Interviewer: The target is an MliC family protein from Phenylobacterium sp.: MLNPHQPAAVLHCDNGETVEASYADDIAIVRYKNRRHVMRSVISGSGARYVGEGMQWWTKGFDRGTIAPILPGEDVASAEPVTCRAGPPPP

The starting nanobody, numbered sequentially, is: EVQLVESGGGLVQPGGSLRLSCAASGRTSSIFKMGWFRQAPGQEREFVALIMWRSGNTDYSDSAKGRFTISRDNAKNTVYLQMNSLKPEDTGVYFCAAQTILSLTELYWGQGTQVTVSS

Computed backbone of the complex, before any changes:
């Protein structure tokens, strides 16, 4: 994490929360519910999945993702994910 | 700033194949995702496929899965869309898009390349 002022994507979640995500190499820095989580890219069949510090952030397409807590011992979060979206894609 | 140039579009019969290319130039070290959208006349642009620049992970729309394959050549800063089993409903202008780590809310767009699938 070489530049703490690097721009982050801002996504608005279905539960009224906000995700702020920034990326470098295989790391994602995700702020959710006023907490910062450092996550690493993990294997996924589709999109990009990041796991770390009790959370999973899974991106799809260019403009959305899901966030969920991930329990110790889980490979993939079992909790109901919350969908978060950036602004609509250009026409 | 990133510039994108598509090529490889054309006219093809149903069941045929085309390979699209998108060459990126400019600040290409900041590229995070690259991919393809398409737009038929009177329709909104729709997502087709993307590839994560560093990991190589891919994501496809339902209509593209099983028929289209996205790949990349990092040395050439180029992504490819191999389109097989083409159908008339695949007709449209195909746009390359890039998302950078410096502006995660903005996409850079190419000019588009026409794909026409017709008997």
């Amino acid at each position: 994490m070489l530049n703490p002022h690097q721009p982050a994507a801002v996504l608005h979640c279905d539960n009224g929360e906000t995700v702020e995500a920034s990326y470098a190499d295989d790391i994602a820095i995700v702020r959710y519910k006023n907490r910062r989580h450092v996550m690493r890219s993990v294997i996924s069949g589709s999109g990009a999945r990041y796991v770390g510090e009790g959370m999973q952030w899974w991106t799809k397409g260019f403009d959305r993702g899901t966030i969920a807590p991930i329990l110790p011992g889980e490979d993939v979060a079992s909790a109901e994910p919350v969908t978060c979206r950036a602004g609509p894609p250009p026409p | 700033e990133v510039q994108l140039v598509e090529s490889g579009g054309g006219l093809v019969q149903p069941g045929g194949s085309l390979r699209l290319s998108c060459a990126a130039s400019g600040r290409t070290s900041s590229i995070f995702k690259m991919g393809w959208f398409r737009q038929a006349p009177g329709q909104e642009r729709e997502f087709v496929a993307l590839i994560m620049w560093r990991s190589g992970n891919t994501d496809y729309s339902d209509s593209a899965k099983g028929r289209f394959t996205i790949s990349r050549d990092n040395a050439k800063n180029t992504v490819y869309l191999q389109m097989n089993s083409l159908k008339p409903e695949d007709t449209g202008v195909y746009f390359c898009a890039a998302q950078t780590i410096l502006s995660l809310t903005e996409l850079y767009w190419g000019q588009g390349t026409q794909v026409t699938v017709s008997s």

Designer: All structures and effects on binding here are computed, and none is tested experimentally.

Interviewer: Say we put Asp59Thr and Leu107Trp into the binder. Gain, loss or no real change?

Designer: A large predicted loss. The binder's Asp59, in CDR2, hydrogen-bonds to the target's Ser46 and Gly61 backbone, while its Leu107, in CDR3, rests against target Phe62. The mutant has no reliable docking, and either replacement could be responsible.

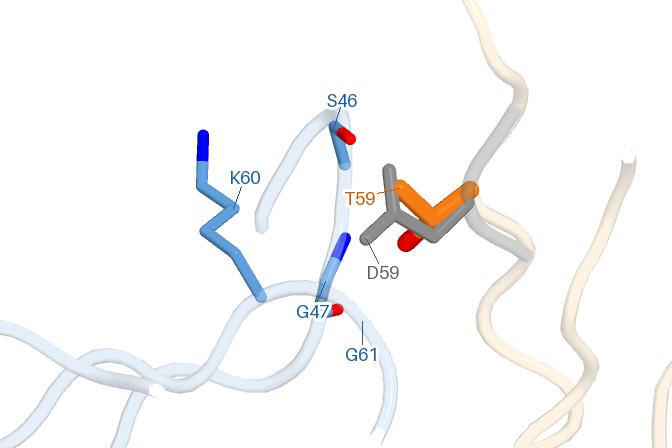
Asp59Thr overlaid on the parent's pose, old side chain gray and new orange, with target Ser46, Gly47, Lys60 and Gly61 blue. Only one of the repeated predictions is pictured each time, with dashes for its possible hydrogen bonds; the text goes by what most predictions agree on, which may be fewer bonds.

Interviewer: Do Phe32Lys and Asp59Gly make a better or worse binder?

Designer: Far worse, by prediction, with no dependable pose. Lysine puts a charge where CDR1's Phe32 meets the target's Tyr23 ring, and glycine removes Asp59's hydrogen-bonding side chain. Both plausibly hurt.

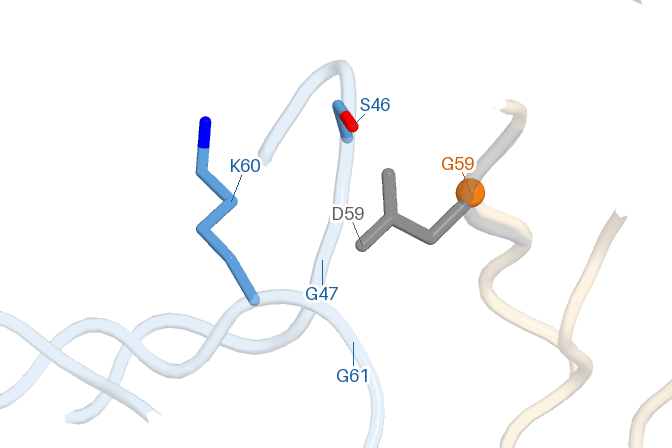
Asp59Gly overlaid on the parent's pose, with target Ser46, Gly47, Lys60 and Gly61.

Interviewer: Would Thr105Asn count as affinity maturation?

Designer: Yes, predicted affinity improves. This CDR3 threonine only grazes target Val10, whereas asparagine hydrogen-bonds to the backbone of Ala8 and Val10 and lies against Ala9. Its amide seems well matched to that exposed backbone. Elsewhere, binder Asn57 gains a bond to target Ser44, while Asp59 loses its bond to Ser46. This mutant becomes the parent sequence.

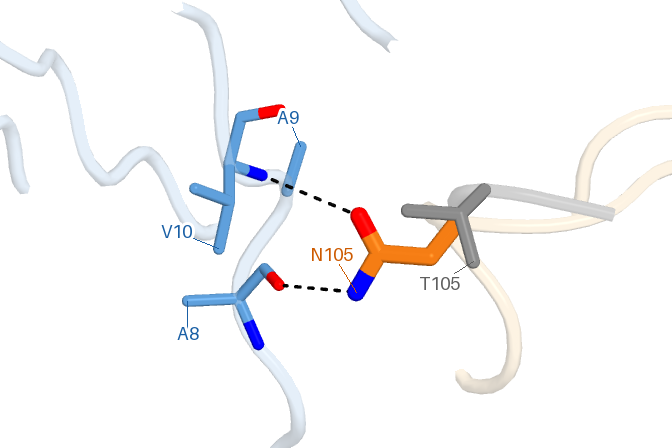
Thr105Asn beside target Ala8, Ala9 and Val10.

Interviewer: Say whether Asp59Glu with Gln99Phe raises binding.

Designer: It doesn't; predicted binding falls sharply. Binder Asp59 contacts target Lys60 and Gly61, and CDR3's Gln99 leans on target Phe62. Glutamate keeps the charge but is longer, and phenylalanine adds bulk. No convincing complex emerges, and I can't separate their effects.

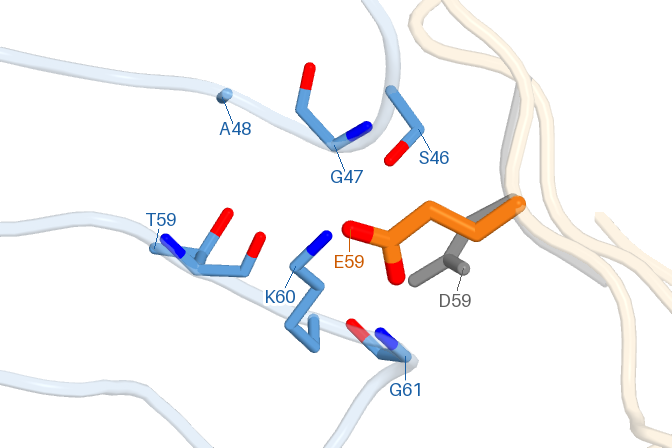
Asp59Glu overlaid on the parent's pose, with target Ser46, Gly47, Lys60 and Gly61.

Interviewer: Suppose we introduce Gln99Arg alone. Gain, loss or no change?

Designer: A large computed loss. A long, charged side chain replaces the neutral one against target Phe62, and the docking becomes uncertain. Space there may be limited.

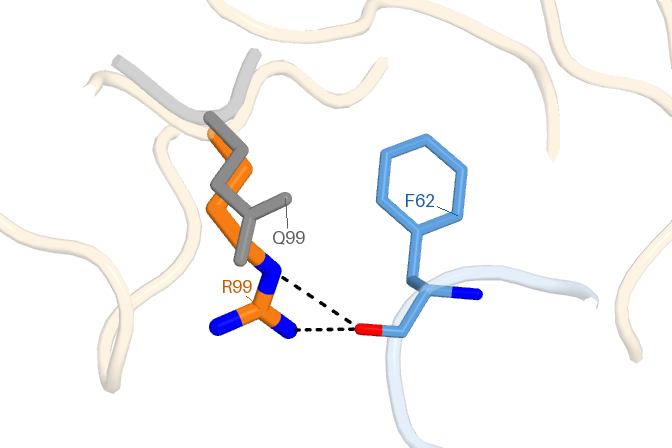
Gln99Arg beside target Phe62.

Interviewer: Is the binder better or worse with Ile101Arg and Leu104Lys?

Designer: Much worse in the model, without a trustworthy pose. In CDR3, Ile101 brushes target Pro7 and Tyr23, and Leu104 covers Ala8, Ala9 and Tyr23. Two positive charges probably suit this largely nonpolar patch poorly.

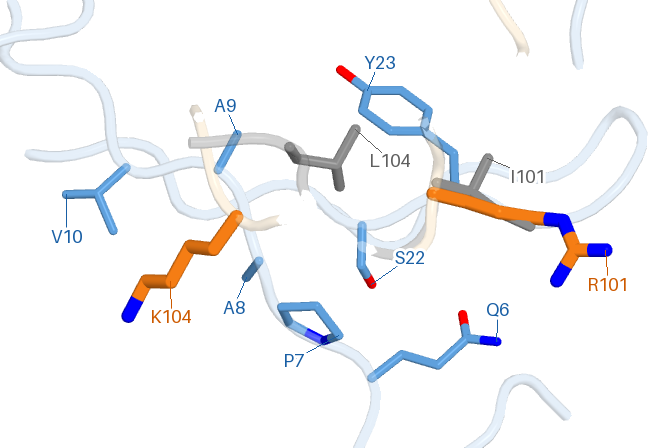
Ile101Arg and Leu104Lys overlaid on the parent's pose, with target Pro7, Ala8, Ala9 and Tyr23.

Interviewer: Would Lys33Asp with Leu102Ile mature affinity?

Designer: No, predicted affinity erodes badly, and no firm pose remains. CDR1's Lys33 hydrogen-bonds to the target's Gly61 backbone and lies along Phe62, while CDR3's Leu102 merely skims target Pro7. I suspect the short, oppositely charged aspartate, though this pair can't establish that.

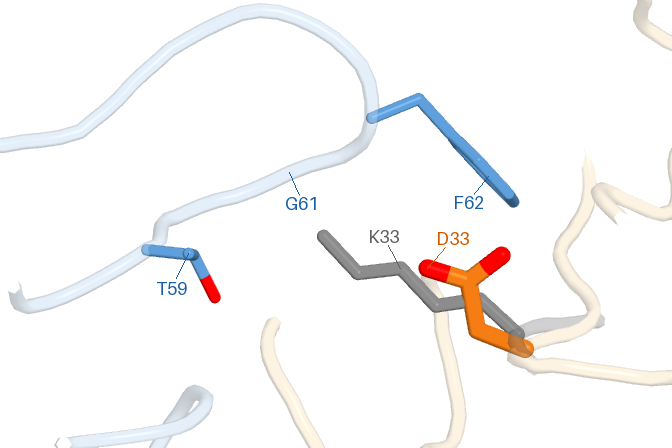
Lys33Asp overlaid on the parent's pose, with target Thr59, Gly61 and Phe62.

Interviewer: Say whether Lys33Ile raises binding.

Designer: It doesn't; modeled binding drops steeply, and the pose is unreliable. Isoleucine offers a nonpolar surface for target Phe62 but cannot donate a side-chain hydrogen bond to Gly61. Lysine's reach and amino group both appear useful.

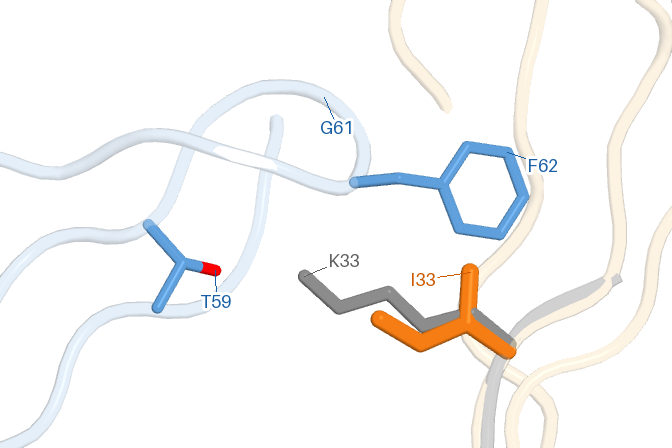
Lys33Ile overlaid on the parent's pose, with target Thr59, Gly61 and Phe62.

Interviewer: Say we engineer in Met34Ile and Asn57Gln. Gain, loss or no change?

Designer: A predicted gain. CDR1 position 34 hardly reaches target Phe62 either way. In CDR2, Asn57 bonds to target Ser44 and the Gly47 backbone, whereas the longer glutamine bonds to Ser44's backbone. Binder Asp59 also recovers its bond to Ser46 and forms a salt bridge with target Lys60. That network may explain the gain, but neither replacement is isolated. Both enter the parent sequence.

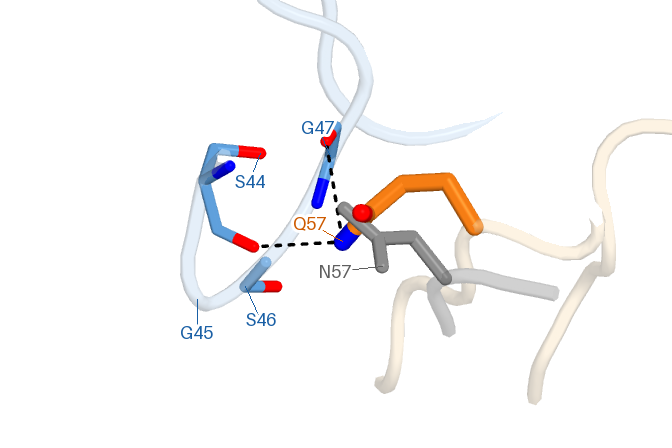
Asn57Gln beside target Ser44, Ser46 and Gly47.

Interviewer: Does Glu106Lys make a better or worse binder?

Designer: Neither; predicted binding stays comparable. Neither side chain at this CDR3 position holds a lasting target contact, which may be why reversing the charge matters little. The parent sequence keeps glutamate.

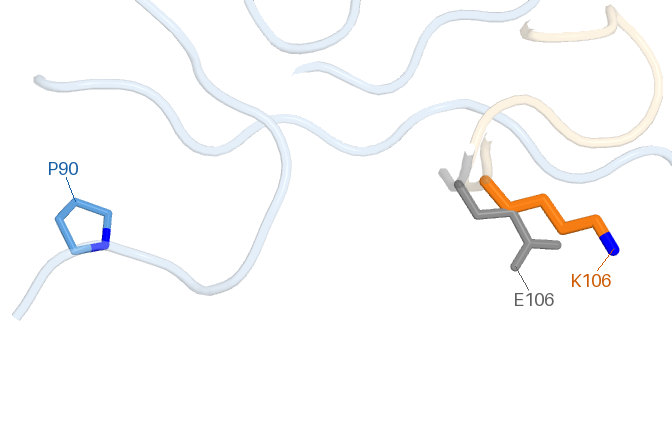
Glu106Lys near target Pro90.

Interviewer: Would Gln99Arg mature affinity in the current parent sequence?

Designer: No, computed affinity falls a long way. This time the complex holds, and arginine contacts target Phe62 and hydrogen-bonds to its backbone. However, binder Asp59 loses its salt bridge with target Lys60. The larger residue may make its own bond at the wider interface's expense.

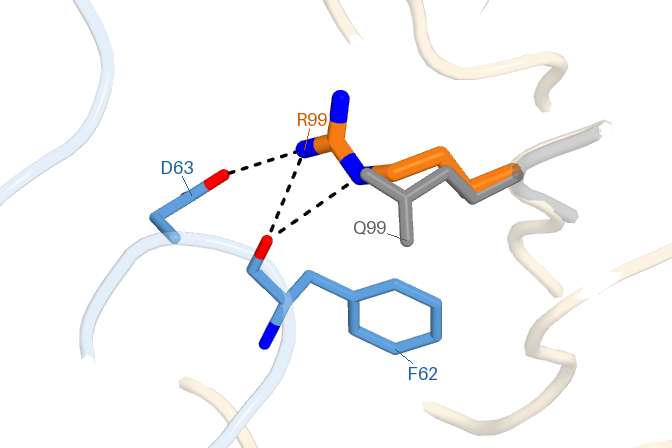
Gln99Arg beside target Phe62 and Asp63.

Interviewer: Say whether Asn105Thr with Glu106Lys raises binding.

Designer: It doesn't; it greatly lowers predicted binding. Threonine gives up asparagine's bonds to the target's Ala8 and Val10 backbone and only brushes Ala8 and Pro90. The lysine just grazes Pro90. Since Glu106Lys alone is neutral, losing asparagine is the likely cause.

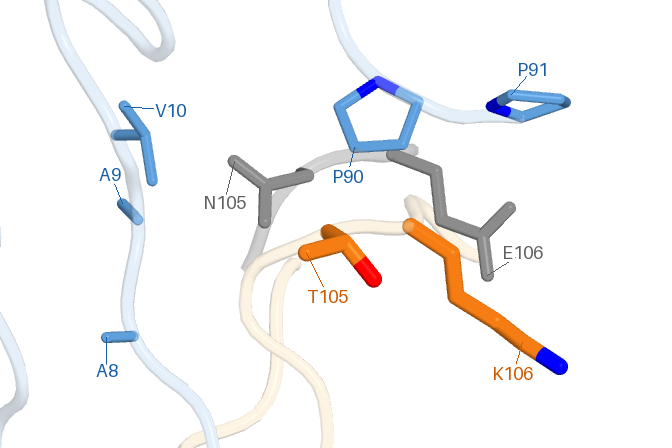
Asn105Thr and Glu106Lys with target Ala8, Val10 and Pro90.

Interviewer: Suppose we make Leu102Val. Gain, loss or no change?

Designer: No real change is predicted. Both residues make only glancing contact with target Pro7, so shortening the side chain seems to cost little. Leucine stays.

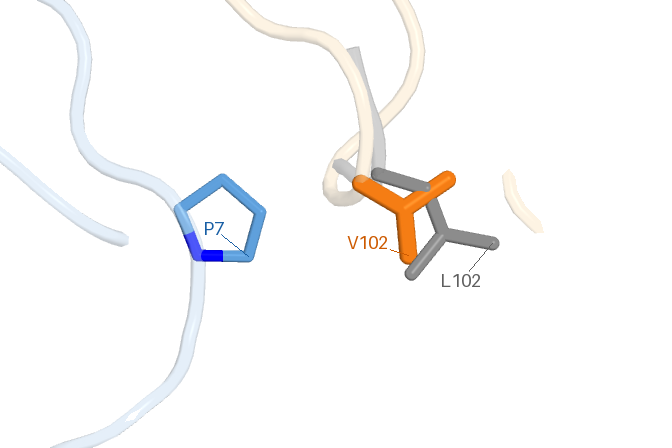
Leu102Val near target Pro7.

Interviewer: Better or worse with Phe32Leu?

Designer: A better binder, by prediction. Leucine keeps the contact with target Tyr23, and binder Ile101 now settles against that ring too. The smaller side chain may leave room for both. Leu32 joins the parent sequence.

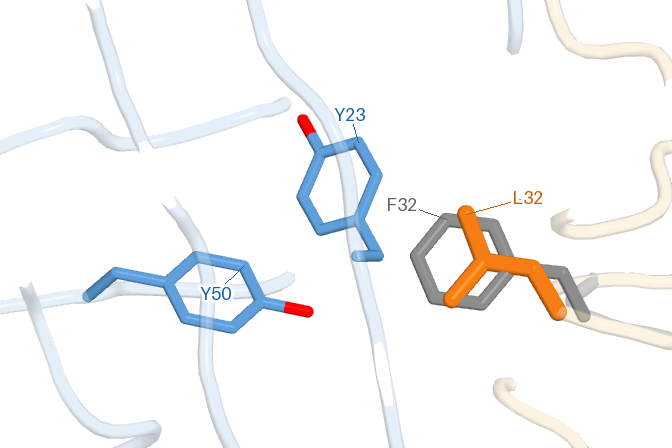
Phe32Leu beside target Tyr23 and Tyr50.

Interviewer: Would Leu50Ala with Ser103Asn be affinity-maturing?

Designer: No, expected affinity erodes severely. CDR2's Leu50 covers target Gly61 and Phe62, but alanine reaches only Phe62. In CDR3, asparagine brushes target Pro7, where serine has no stable contact. Binder Tyr60 gains a backbone bond to target Lys60, but binder Lys65 brings a like charge near that lysine. The binder's Ile101, Leu107 and Trp109 also lose contact with target Tyr23, Pro89 and Pro91, respectively. A cavity at position 50 is plausible, though Ser103Asn may contribute.

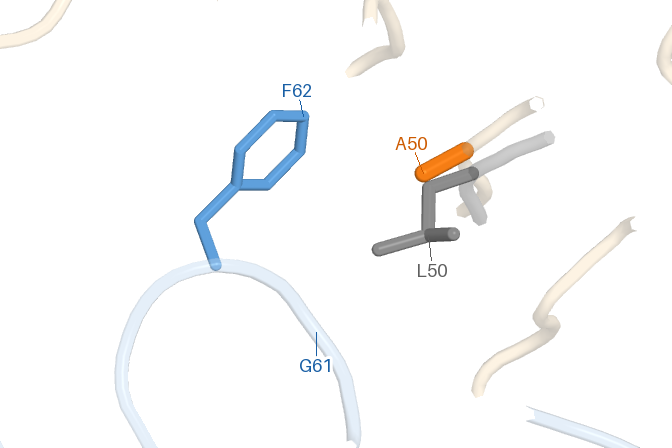
Leu50Ala beside target Gly61 and Phe62.

Interviewer: Say whether Leu50Phe raises binding.

Designer: It doesn't; predicted binding is lower. The ring touches more of the target, adding Gly47 and Lys60. Yet the binder's Gln57 and Asp59 lose their bonds to target Ser44 and Ser46, and Leu107 leaves Pro89. The extra bulk seems to displace useful neighbors.

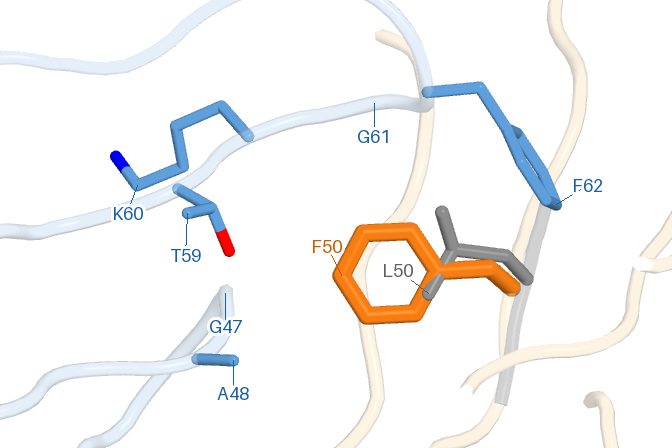
Leu50Phe among target Gly47, Lys60, Gly61 and Phe62.

Interviewer: Say we introduce Glu106Tyr and Leu107Tyr. Gain, loss or no change?

Designer: A large predicted loss, with no credible docking. In this parent sequence, Glu106 rests on target Pro90, and Leu107 on Phe62 and Pro89. Two rings may crowd that space. The earlier mutant with an aromatic at 107 also fares badly, but it too carries a second replacement.

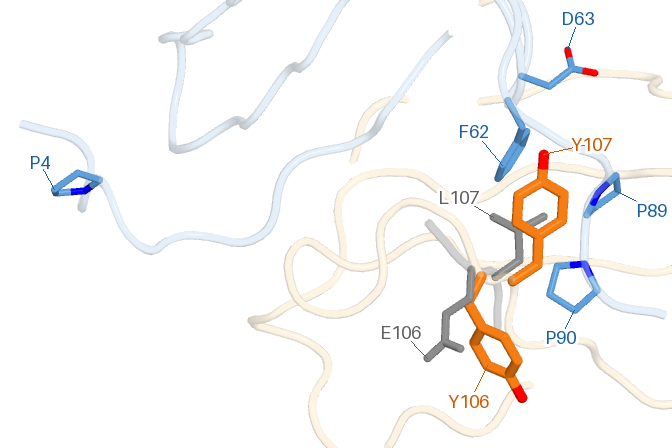
Glu106Tyr and Leu107Tyr with target Phe62, Pro89 and Pro90.

Interviewer: Does Leu102Val make the current parent sequence better or worse?

Designer: Neither; modeled binding is about the same. Valine drops leucine's faint contacts with target Gln6 and Pro7, and binder Trp109 leaves target Pro91. These appear dispensable, and the parent sequence is unchanged.

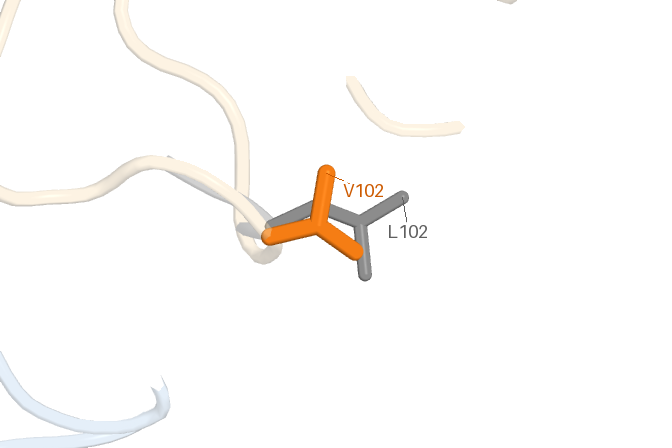
Leu102Val, with no target residue close enough to draw.

Interviewer: Would Arg54Lys with Leu104Pro mature affinity?

Designer: Yes, predicted affinity rises. In CDR2, lysine forms a salt bridge with target Asp25, which this parent's arginine only rests against. Proline keeps leucine's contacts with target Ala8 and Ala9, trades Tyr23 for Pro7, and may stiffen CDR3. Binder Asn105 regains contact with Ala9, while Leu107 and Trp109 leave target Pro89 and Pro91. Either replacement could drive the gain, and both are kept.

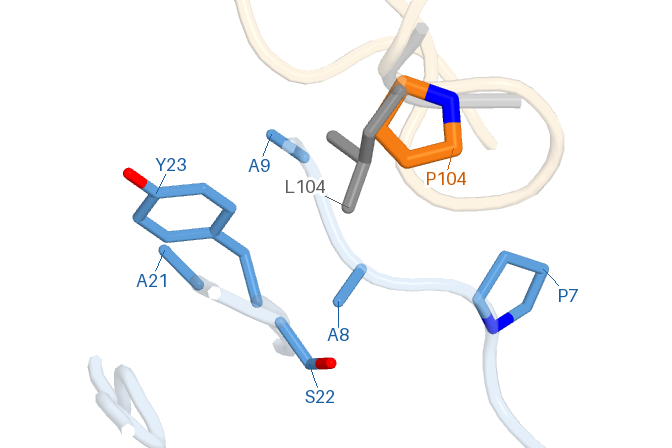
Leu104Pro beside target Pro7, Ala8, Ala9 and Tyr23.

Interviewer: Which design is best overall?

Designer: That one, predicted to bind far better than the start, with a confidently modeled interface. It carries Phe32Leu, Met34Ile, Arg54Lys, Asn57Gln, Leu104Pro and Thr105Asn: EVQLVESGGGLVQPGGSLRLSCAASGRTSSILKIGWFRQAPGQEREFVALIMWKSGQTDYSDSAKGRFTISRDNAKNTVYLQMNSLKPEDTGVYFCAAQTILSPNELYWGQGTQVTVSS

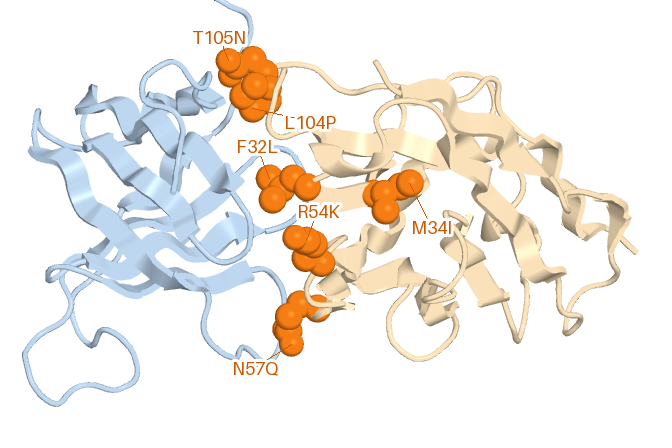
The final complex, target pale blue and binder pale orange, with side chains that differ from the start as orange spheres.

Interviewer: What does this target want from a binder?

Designer: The predictions favor a close fit around target Gly61 and Phe62, built from the binder's Lys33, Leu50, Gln99 and Leu107 and framework Phe37 and Phe47. Beside it they favor polar partners: binder Asp59 for target Ser46, Lys60 and Gly61, Gln57 for Ser44, and Lys54 for Asp25. Target Tyr23 suits the aliphatic Leu32 and Ile101, and the target's Pro7 to Val10 stretch suits a compact Pro104 with Asn105 bonding to its backbone.

They disfavor replacing Lys33, enlarging Leu50 or Gln99, and losing Asn105. On evidence from paired replacements only, they also disfavor changing Asp59, shrinking Leu50, an aromatic at 107, and positive charges facing Tyr23. Binder positions 102 and 106 tolerate valine and lysine, respectively, without predicted benefit.